Designing a minibinder against a Bacillaceae DUF3658 domain-containing protein

Target sequence: MIYEKQRGDQSPLTQQEREHYEKEWHSLTENKETLRIWRNGTVEGVPEEYFDDLIINRAKKLHGKRKTNEFFKSLRLIGDVLGQIHLDQYISDTFINYRLKKMIENGIFEMEGSLEAMRLYSVRLKQ

Starting binder sequence: MSFREFFSEMRDEAYETEDLEVAREIVEAAFKYLKENADPELYEKEARFLERLAKVIIEYLEELQ

Here is the predicted structure of the unmutated complex.
Amino acid sequence: MIYEKQRGDQSPLTQQEREHYEKEWHSLTENKETLRIWRNGTVEGVPEEYFDDLIINRAKKLHGKRKTNEFFKSLRLIGDVLGQIHLDQYISDTFINYRLKKMIENGIFEMEGSLEAMRLYSVRLKQ
Amino acid sequence: MSFREFFSEMRDEAYETEDLEVAREIVEAAFKYLKENADPELYEKEARFLERLAKVIIEYLEELQ
Repeated sequence: MIYEKQRGDQSPLTQQEREHYEKEWHSLTENKETLRIWRNGTVEGVPEEYFDDLIINRAKKLHGKRKTNEFFKSLRLIGDVLGQIHLDQYISDTFINYRLKKMIENGIFEMEGSLEAMRLYSVRLKQ
Repeated sequence: MSFREFFSEMRDEAYETEDLEVAREIVEAAFKYLKENADPELYEKEARFLERLAKVIIEYLEELQ
């Protein structure tokens, strides 16, 4: 954060500096709804759904290990998914929870309990 | 052992315990291991990841108690 405290006797930004800041600002606003990931040494924007297939696949494994289609706590799945994500990715438990809620809305998972907090609900893949 | 394998094993061990205090000990041991063995360039990223994973596991076990 740069604070300007003079009466404006600072040199104006060069055209190149303005273009840099505008590009950086534009990139940040374009990524506000998309997930940022590391790939090949750069930060890339991907759709929010980028990890949805991973979440589904981990849920399938949990159902398979239990040999049932019983509900399991969301925290069990969220932690399992976090453990599969590459360490270069900054993905939070709250983001995975957000995606899980969206997949419930879309009929991919069923839920029981309350969606008010991660600790309050359980899920299972919808048949 | 790679750090991915380390975190996966820590996760599995902590989830499979039925004792919240044992899980806390597993998590504490994992942080100690990370501090002693991590590449200094990666430590902050790996520690942040471990913190998030541990939080979710501990909350899960708290809900089981």

The site comprises the target's helical stretch from L75 to Q84, the loop that follows through H86, L87 and D88 to S92, and nearby K73, D93 and R119. The binder meets it with helices 1 and 3. Nothing here was measured: all structures and effects on binding are computed. Each variant is made from, and compared with, the best design so far, called the parent sequence.

What does E46P/F49Y/E59S do to the starting binder? Predicted binding is greatly reduced, and the variant is dropped. In helix 3, E46 and F49 lie against target L87, with F49 also reaching L82, and E59 rests on target L75. The variant has no reliable pose. Proline may disrupt the helix, but its effect cannot be separated from the others.

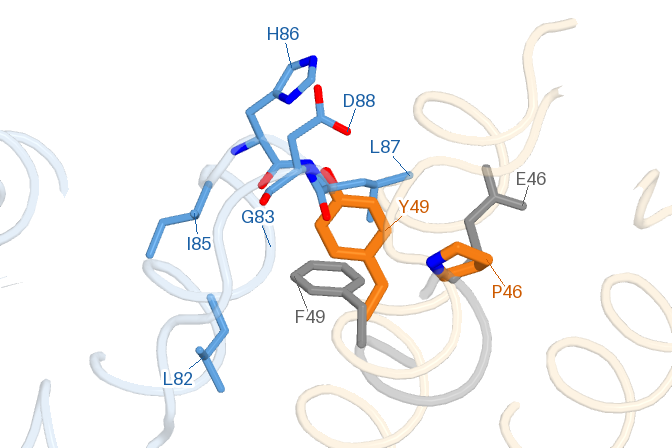
F49Y and E46P overlaid on the earlier pose near target L82 and L87, with old side chains gray, new ones orange and target residues blue. Throughout, dashed lines are the polar contacts of just the one model drawn; some don't hold up in repeat predictions, and the text doesn't count them.

How does R11K/Y60L fare? Computed binding goes down sharply, so the parent sequence stays. R11 in helix 1 forms a salt bridge and a backbone hydrogen bond with target D80, while Y60 in helix 3 covers target K73, L75 and R76. The variant cannot be placed with confidence; losing either arginine's branched, charged tip or tyrosine's ring could be responsible.

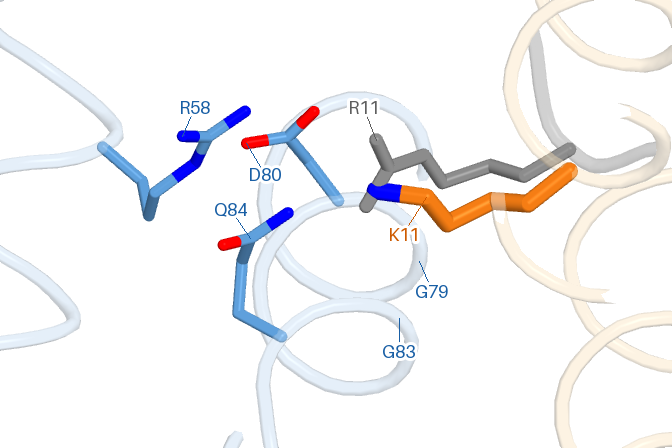
R11K overlaid on the earlier pose near target R58, D80 and Q84.

And R48S/E59R/Y60L? This variant badly underperforms in silico and is discarded, again without a dependable pose. R48 has no lasting contact to lose, whereas E59R brings positive charge near target K73 and R76. The recurrence of Y60L casts suspicion on it without isolating it.

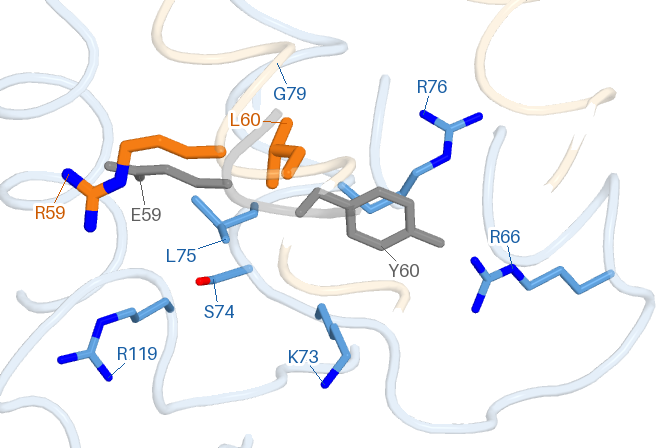
Y60L and E59R overlaid on the earlier pose near target K73, L75 and R76.

What follows from R4K/K45R? Predicted affinity rises, and this becomes the parent sequence. In helix 1, K4 gives up arginine's hydrogen bond to the target Q84 backbone and only grazes H86. In helix 3, R45 keeps the salt bridge to target D88 but loses lysine's packing on L87 and D88. These contacts do not explain the gain.

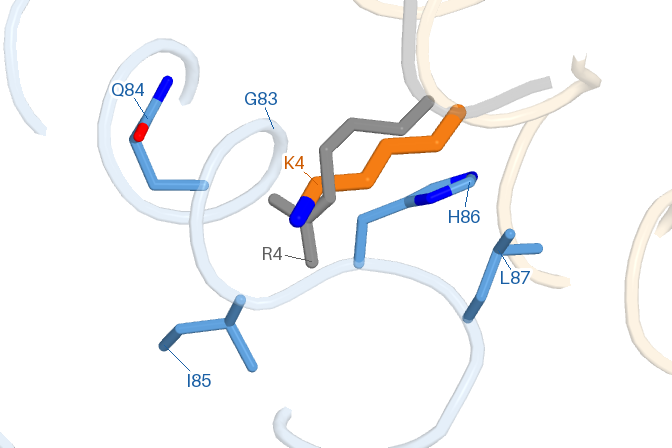
R4K beside target Q84 and H86.

What about K4Q/S8L/Y15F, all in helix 1? Predicted binding is improved, and all three are kept. Q4 hydrogen bonds to the target backbone at G83, I85 and L87, and L8 settles on G83 and Q84, where serine made no steady contact. F15 loses tyrosine's backbone hydrogen bonds but still covers target R76 and G79, so the hydroxyl seems dispensable. No one mutation can claim the credit.

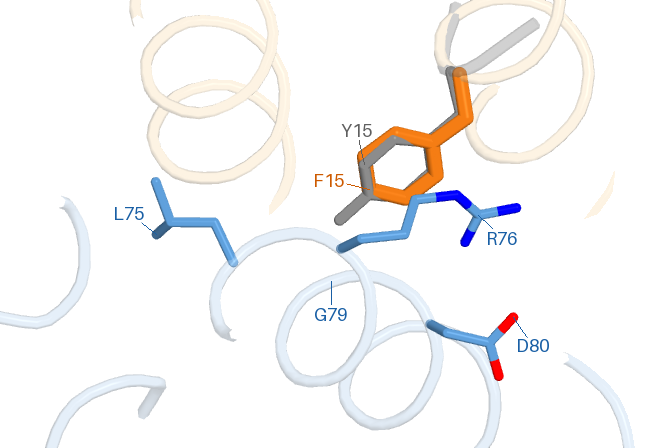
Y15F beside target R76 and G79.

How does F15W/Y60W compare? It is far inferior by the score and is set aside. Both parent rings lie against target R76, and the variant yields no trustworthy pose. Tryptophan may be too bulky at one or both positions.

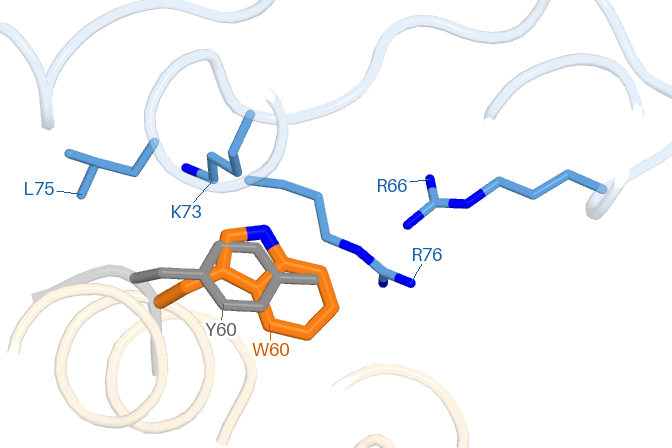
Y60W overlaid on the earlier pose near target K73, L75 and R76.

What happens with Q4K/F49K? Predicted binding is essentially unchanged, and the parent sequence stands. K4 loses the backbone hydrogen bonds and merely brushes target Q84 and H86. K49 leaves target L82 but lies along L87 and D88, while binder R45 loses its bridge to D88. Lysine's hydrocarbon stem may partly replace the ring.

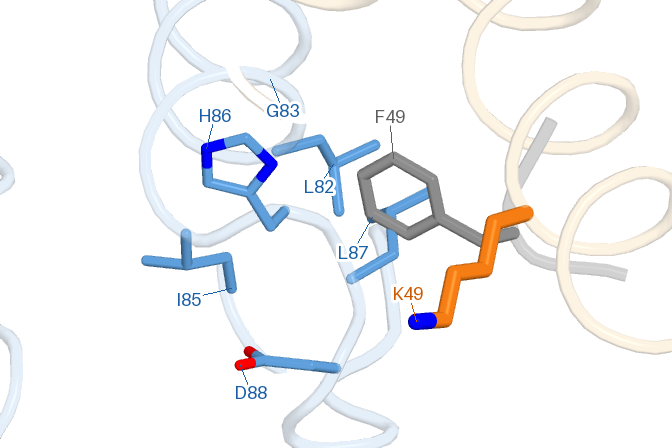
F49K beside target L82, L87 and D88.

What does E46L do alone? Computed binding goes up, and the mutation is carried forward. Both side chains touch target L87, but leucine plausibly suits that nonpolar neighbor better than a carboxylate does. Elsewhere, binder Q4 gains packing on target H86 but loses its bond to I85, and binder L53 takes up contact with target G83 as L8 lets go.

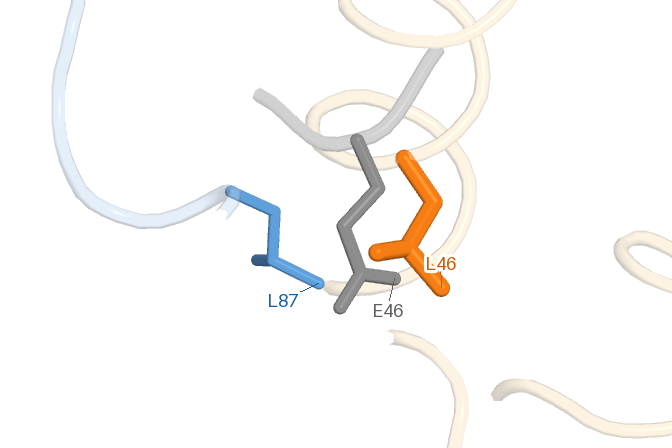
E46L beside target L87.

And F15L alone? Predicted affinity falls steeply, so F15 stays. The ring lay over target R76 and G79, and with leucine no convincing pose emerges. Glycine leaves the target's helix backbone exposed, which a flat ring probably covers better than a branched side chain.

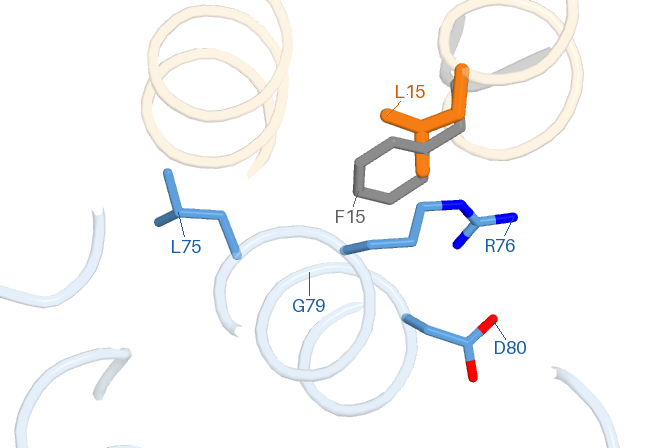
F15L overlaid on the earlier pose near target R76 and G79.

What comes of F7V/E16D/R45K? The variant underperforms in silico and is not kept. D16 in helix 1 gains a salt bridge to target K65, and K45 pairs with target D88, which R45 now only skims. However, V7 loses phenylalanine's contact with target L87, and binder Q4 loses its backbone hydrogen bonds. Those losses may outweigh the new ion pairs.

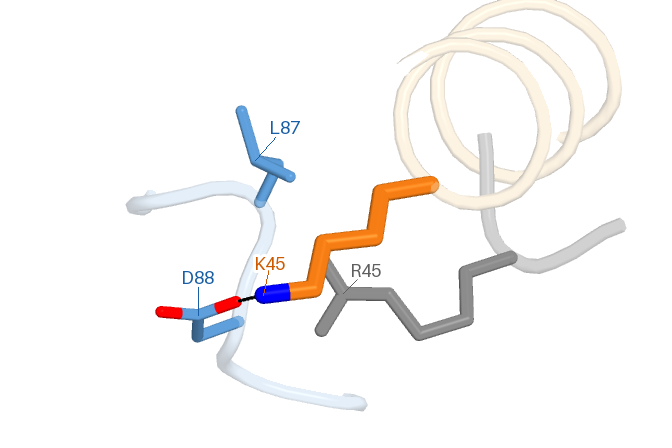
R45K beside target L87 and D88.

What is the effect of L64H? Predicted binding is strongly reduced, and leucine is retained. At the end of helix 3, L64 rests on target K73. Histidine makes no stable contact, and binder E63 also comes off K73. The lysine's hydrocarbon stem seems to need a nonpolar partner here.

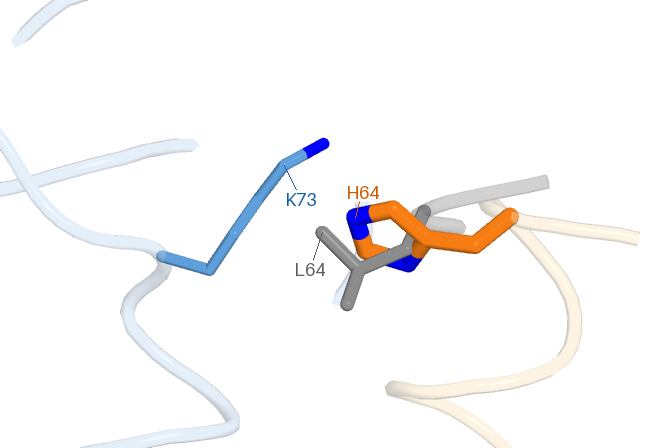
L64H beside target K73.

How does Q4K behave by itself? Predicted affinity holds about level, and Q4 remains. Lysine trades hydrogen bonds to the target G83 and L87 backbone for one to H86, against which both residues pack. Position 4 appears to have several workable ways to meet this loop.

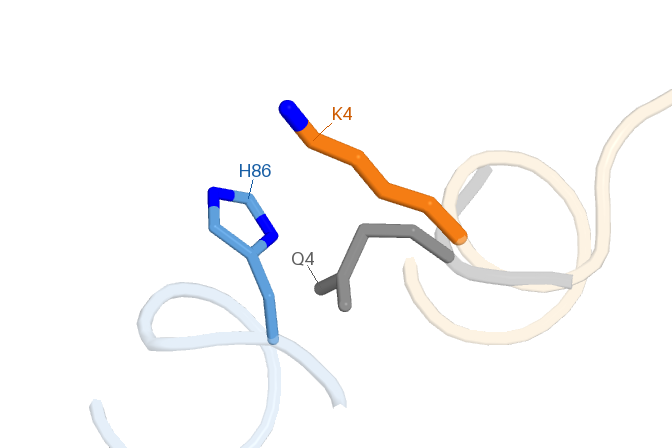
Q4K beside target H86, with the old binder overlaid on the new pose.

What does L46Y/L53Y bring? Computed binding drops a long way, and neither mutation is adopted. Y46 still touches target L87, and Y53 adds target L82 to leucine's contacts with G79 and G83. Yet binder R11 loses a hydrogen bond to target Q84, and binder V56 leaves target I78. The larger rings may wedge the helices apart.

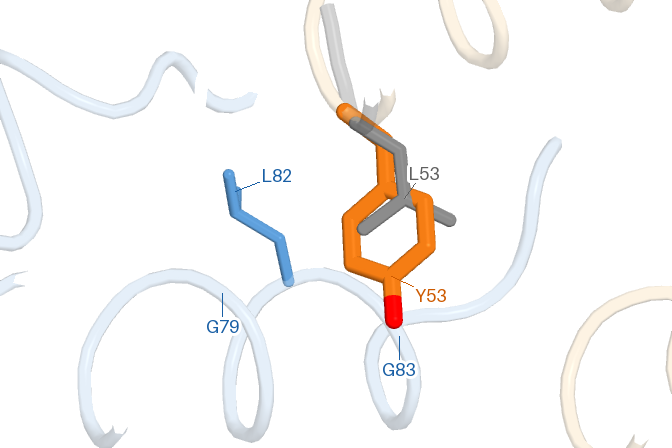
L53Y beside target G79, L82 and G83.

And Q4R/E63D? It performs about like the parent sequence in silico, and does not replace it. R4 stays on target H86 and shifts its backbone hydrogen bonding to Q84. In helix 3, the shorter D63 loses packing on target K73 and R119 but keeps the R119 salt bridge, which binder E62 now joins. Preserving the charge may be enough.

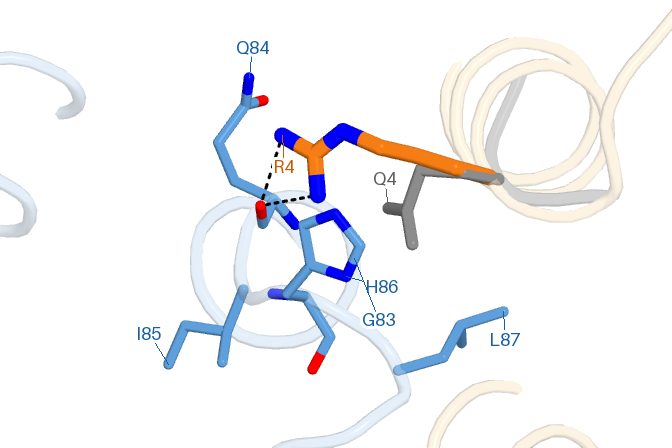
Q4R beside target Q84 and H86.

Where does F3V/L8Y/Y60F lead? Predicted affinity falls heavily, and the variant is abandoned with no credible pose. F3 in helix 1 scarcely reaches target L87, L8 sits on target Q84, and Y60 spans target K73, L75 and R76. Crowding at position 8 or the missing hydroxyl at 60 could matter, but so could the smaller residue at 3.

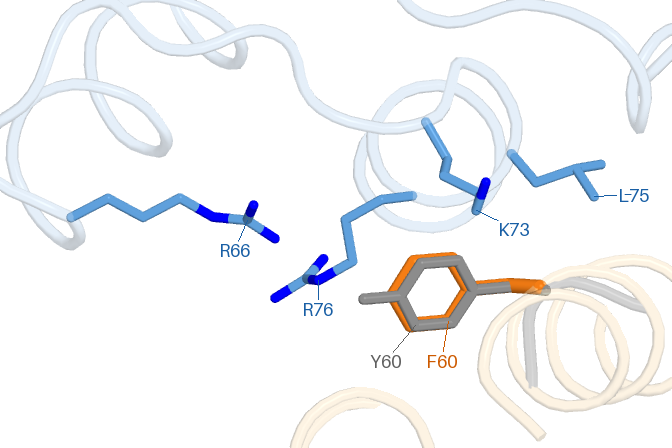
Y60F overlaid on the earlier pose near target K73, L75 and R76.

What results from F49H/R52Q? It is superior by the score and becomes the parent sequence. H49 keeps a ring against target L87 and adds hydrogen bonds to the L87 and Q89 backbone. In helix 3, R52 had only glancing contacts, whereas Q52 nestles against target L82 and S92 and bonds to the D93 backbone. Binder R45 also gains a bond to the target L87 backbone. Polar groups that satisfy exposed backbone plausibly help, though the two mutations are not separated.

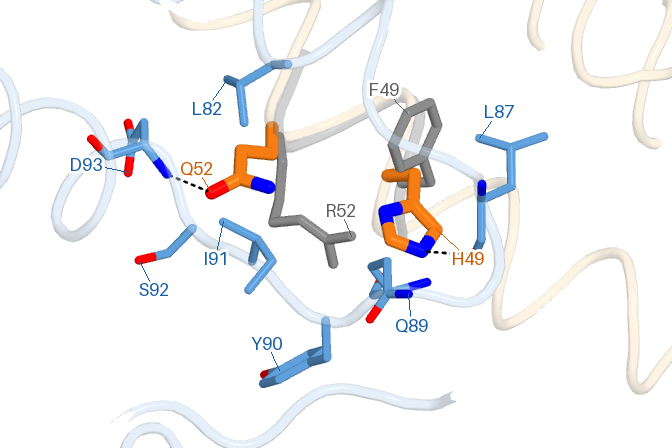
R52Q and F49H beside target L82, L87, Q89, S92 and D93.

The best design carries R4Q/S8L/Y15F/K45R/E46L/F49H/R52Q. It has a confidently modelled interface and far outperforms the starting binder in silico.

Final binder sequence: MSFQEFFLEMRDEAFETEDLEVAREIVEAAFKYLKENADPELYERLARHLEQLAKVIIEYLEELQ

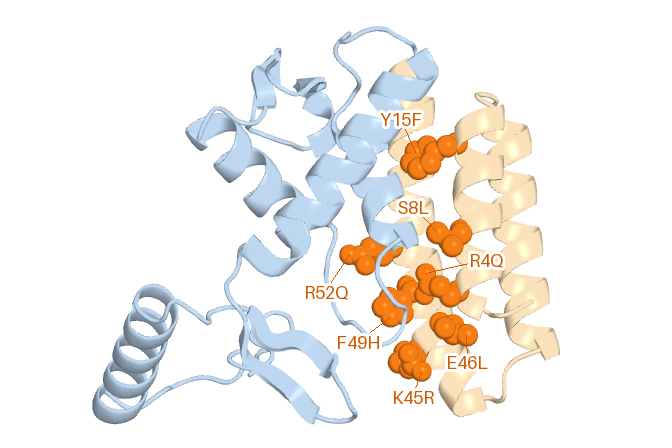
The final complex, with the target pale blue, the binder pale orange and side chains that differ from the start as orange spheres.

What, then, does this target want? The predictions favor nonpolar cover for target L87 from binder F7 and L46, and compact aliphatic side chains at 53 and 56 along the helix bearing target G79 and G83. They favor a phenyl ring at 15, leucine at 64 against target K73, and keeping Y60, although position 60 never changes alone. Of these preferences, those at 15, 46 and 64 rest on single mutations.

Around that core, the favored design pairs binder R11, R45 and E63 with target D80, D88 and R119 respectively, sets L8 on target Q84, and offers H49 and Q52 to the target's backbone. Position 4 accepts glutamine, lysine or arginine. The predictions argue against leucine at 15 and histidine at 64 and, less directly, against proline in helix 3, shrinking F7, replacing R11, or putting bulkier rings at 8, 15, 46, 53 and 60.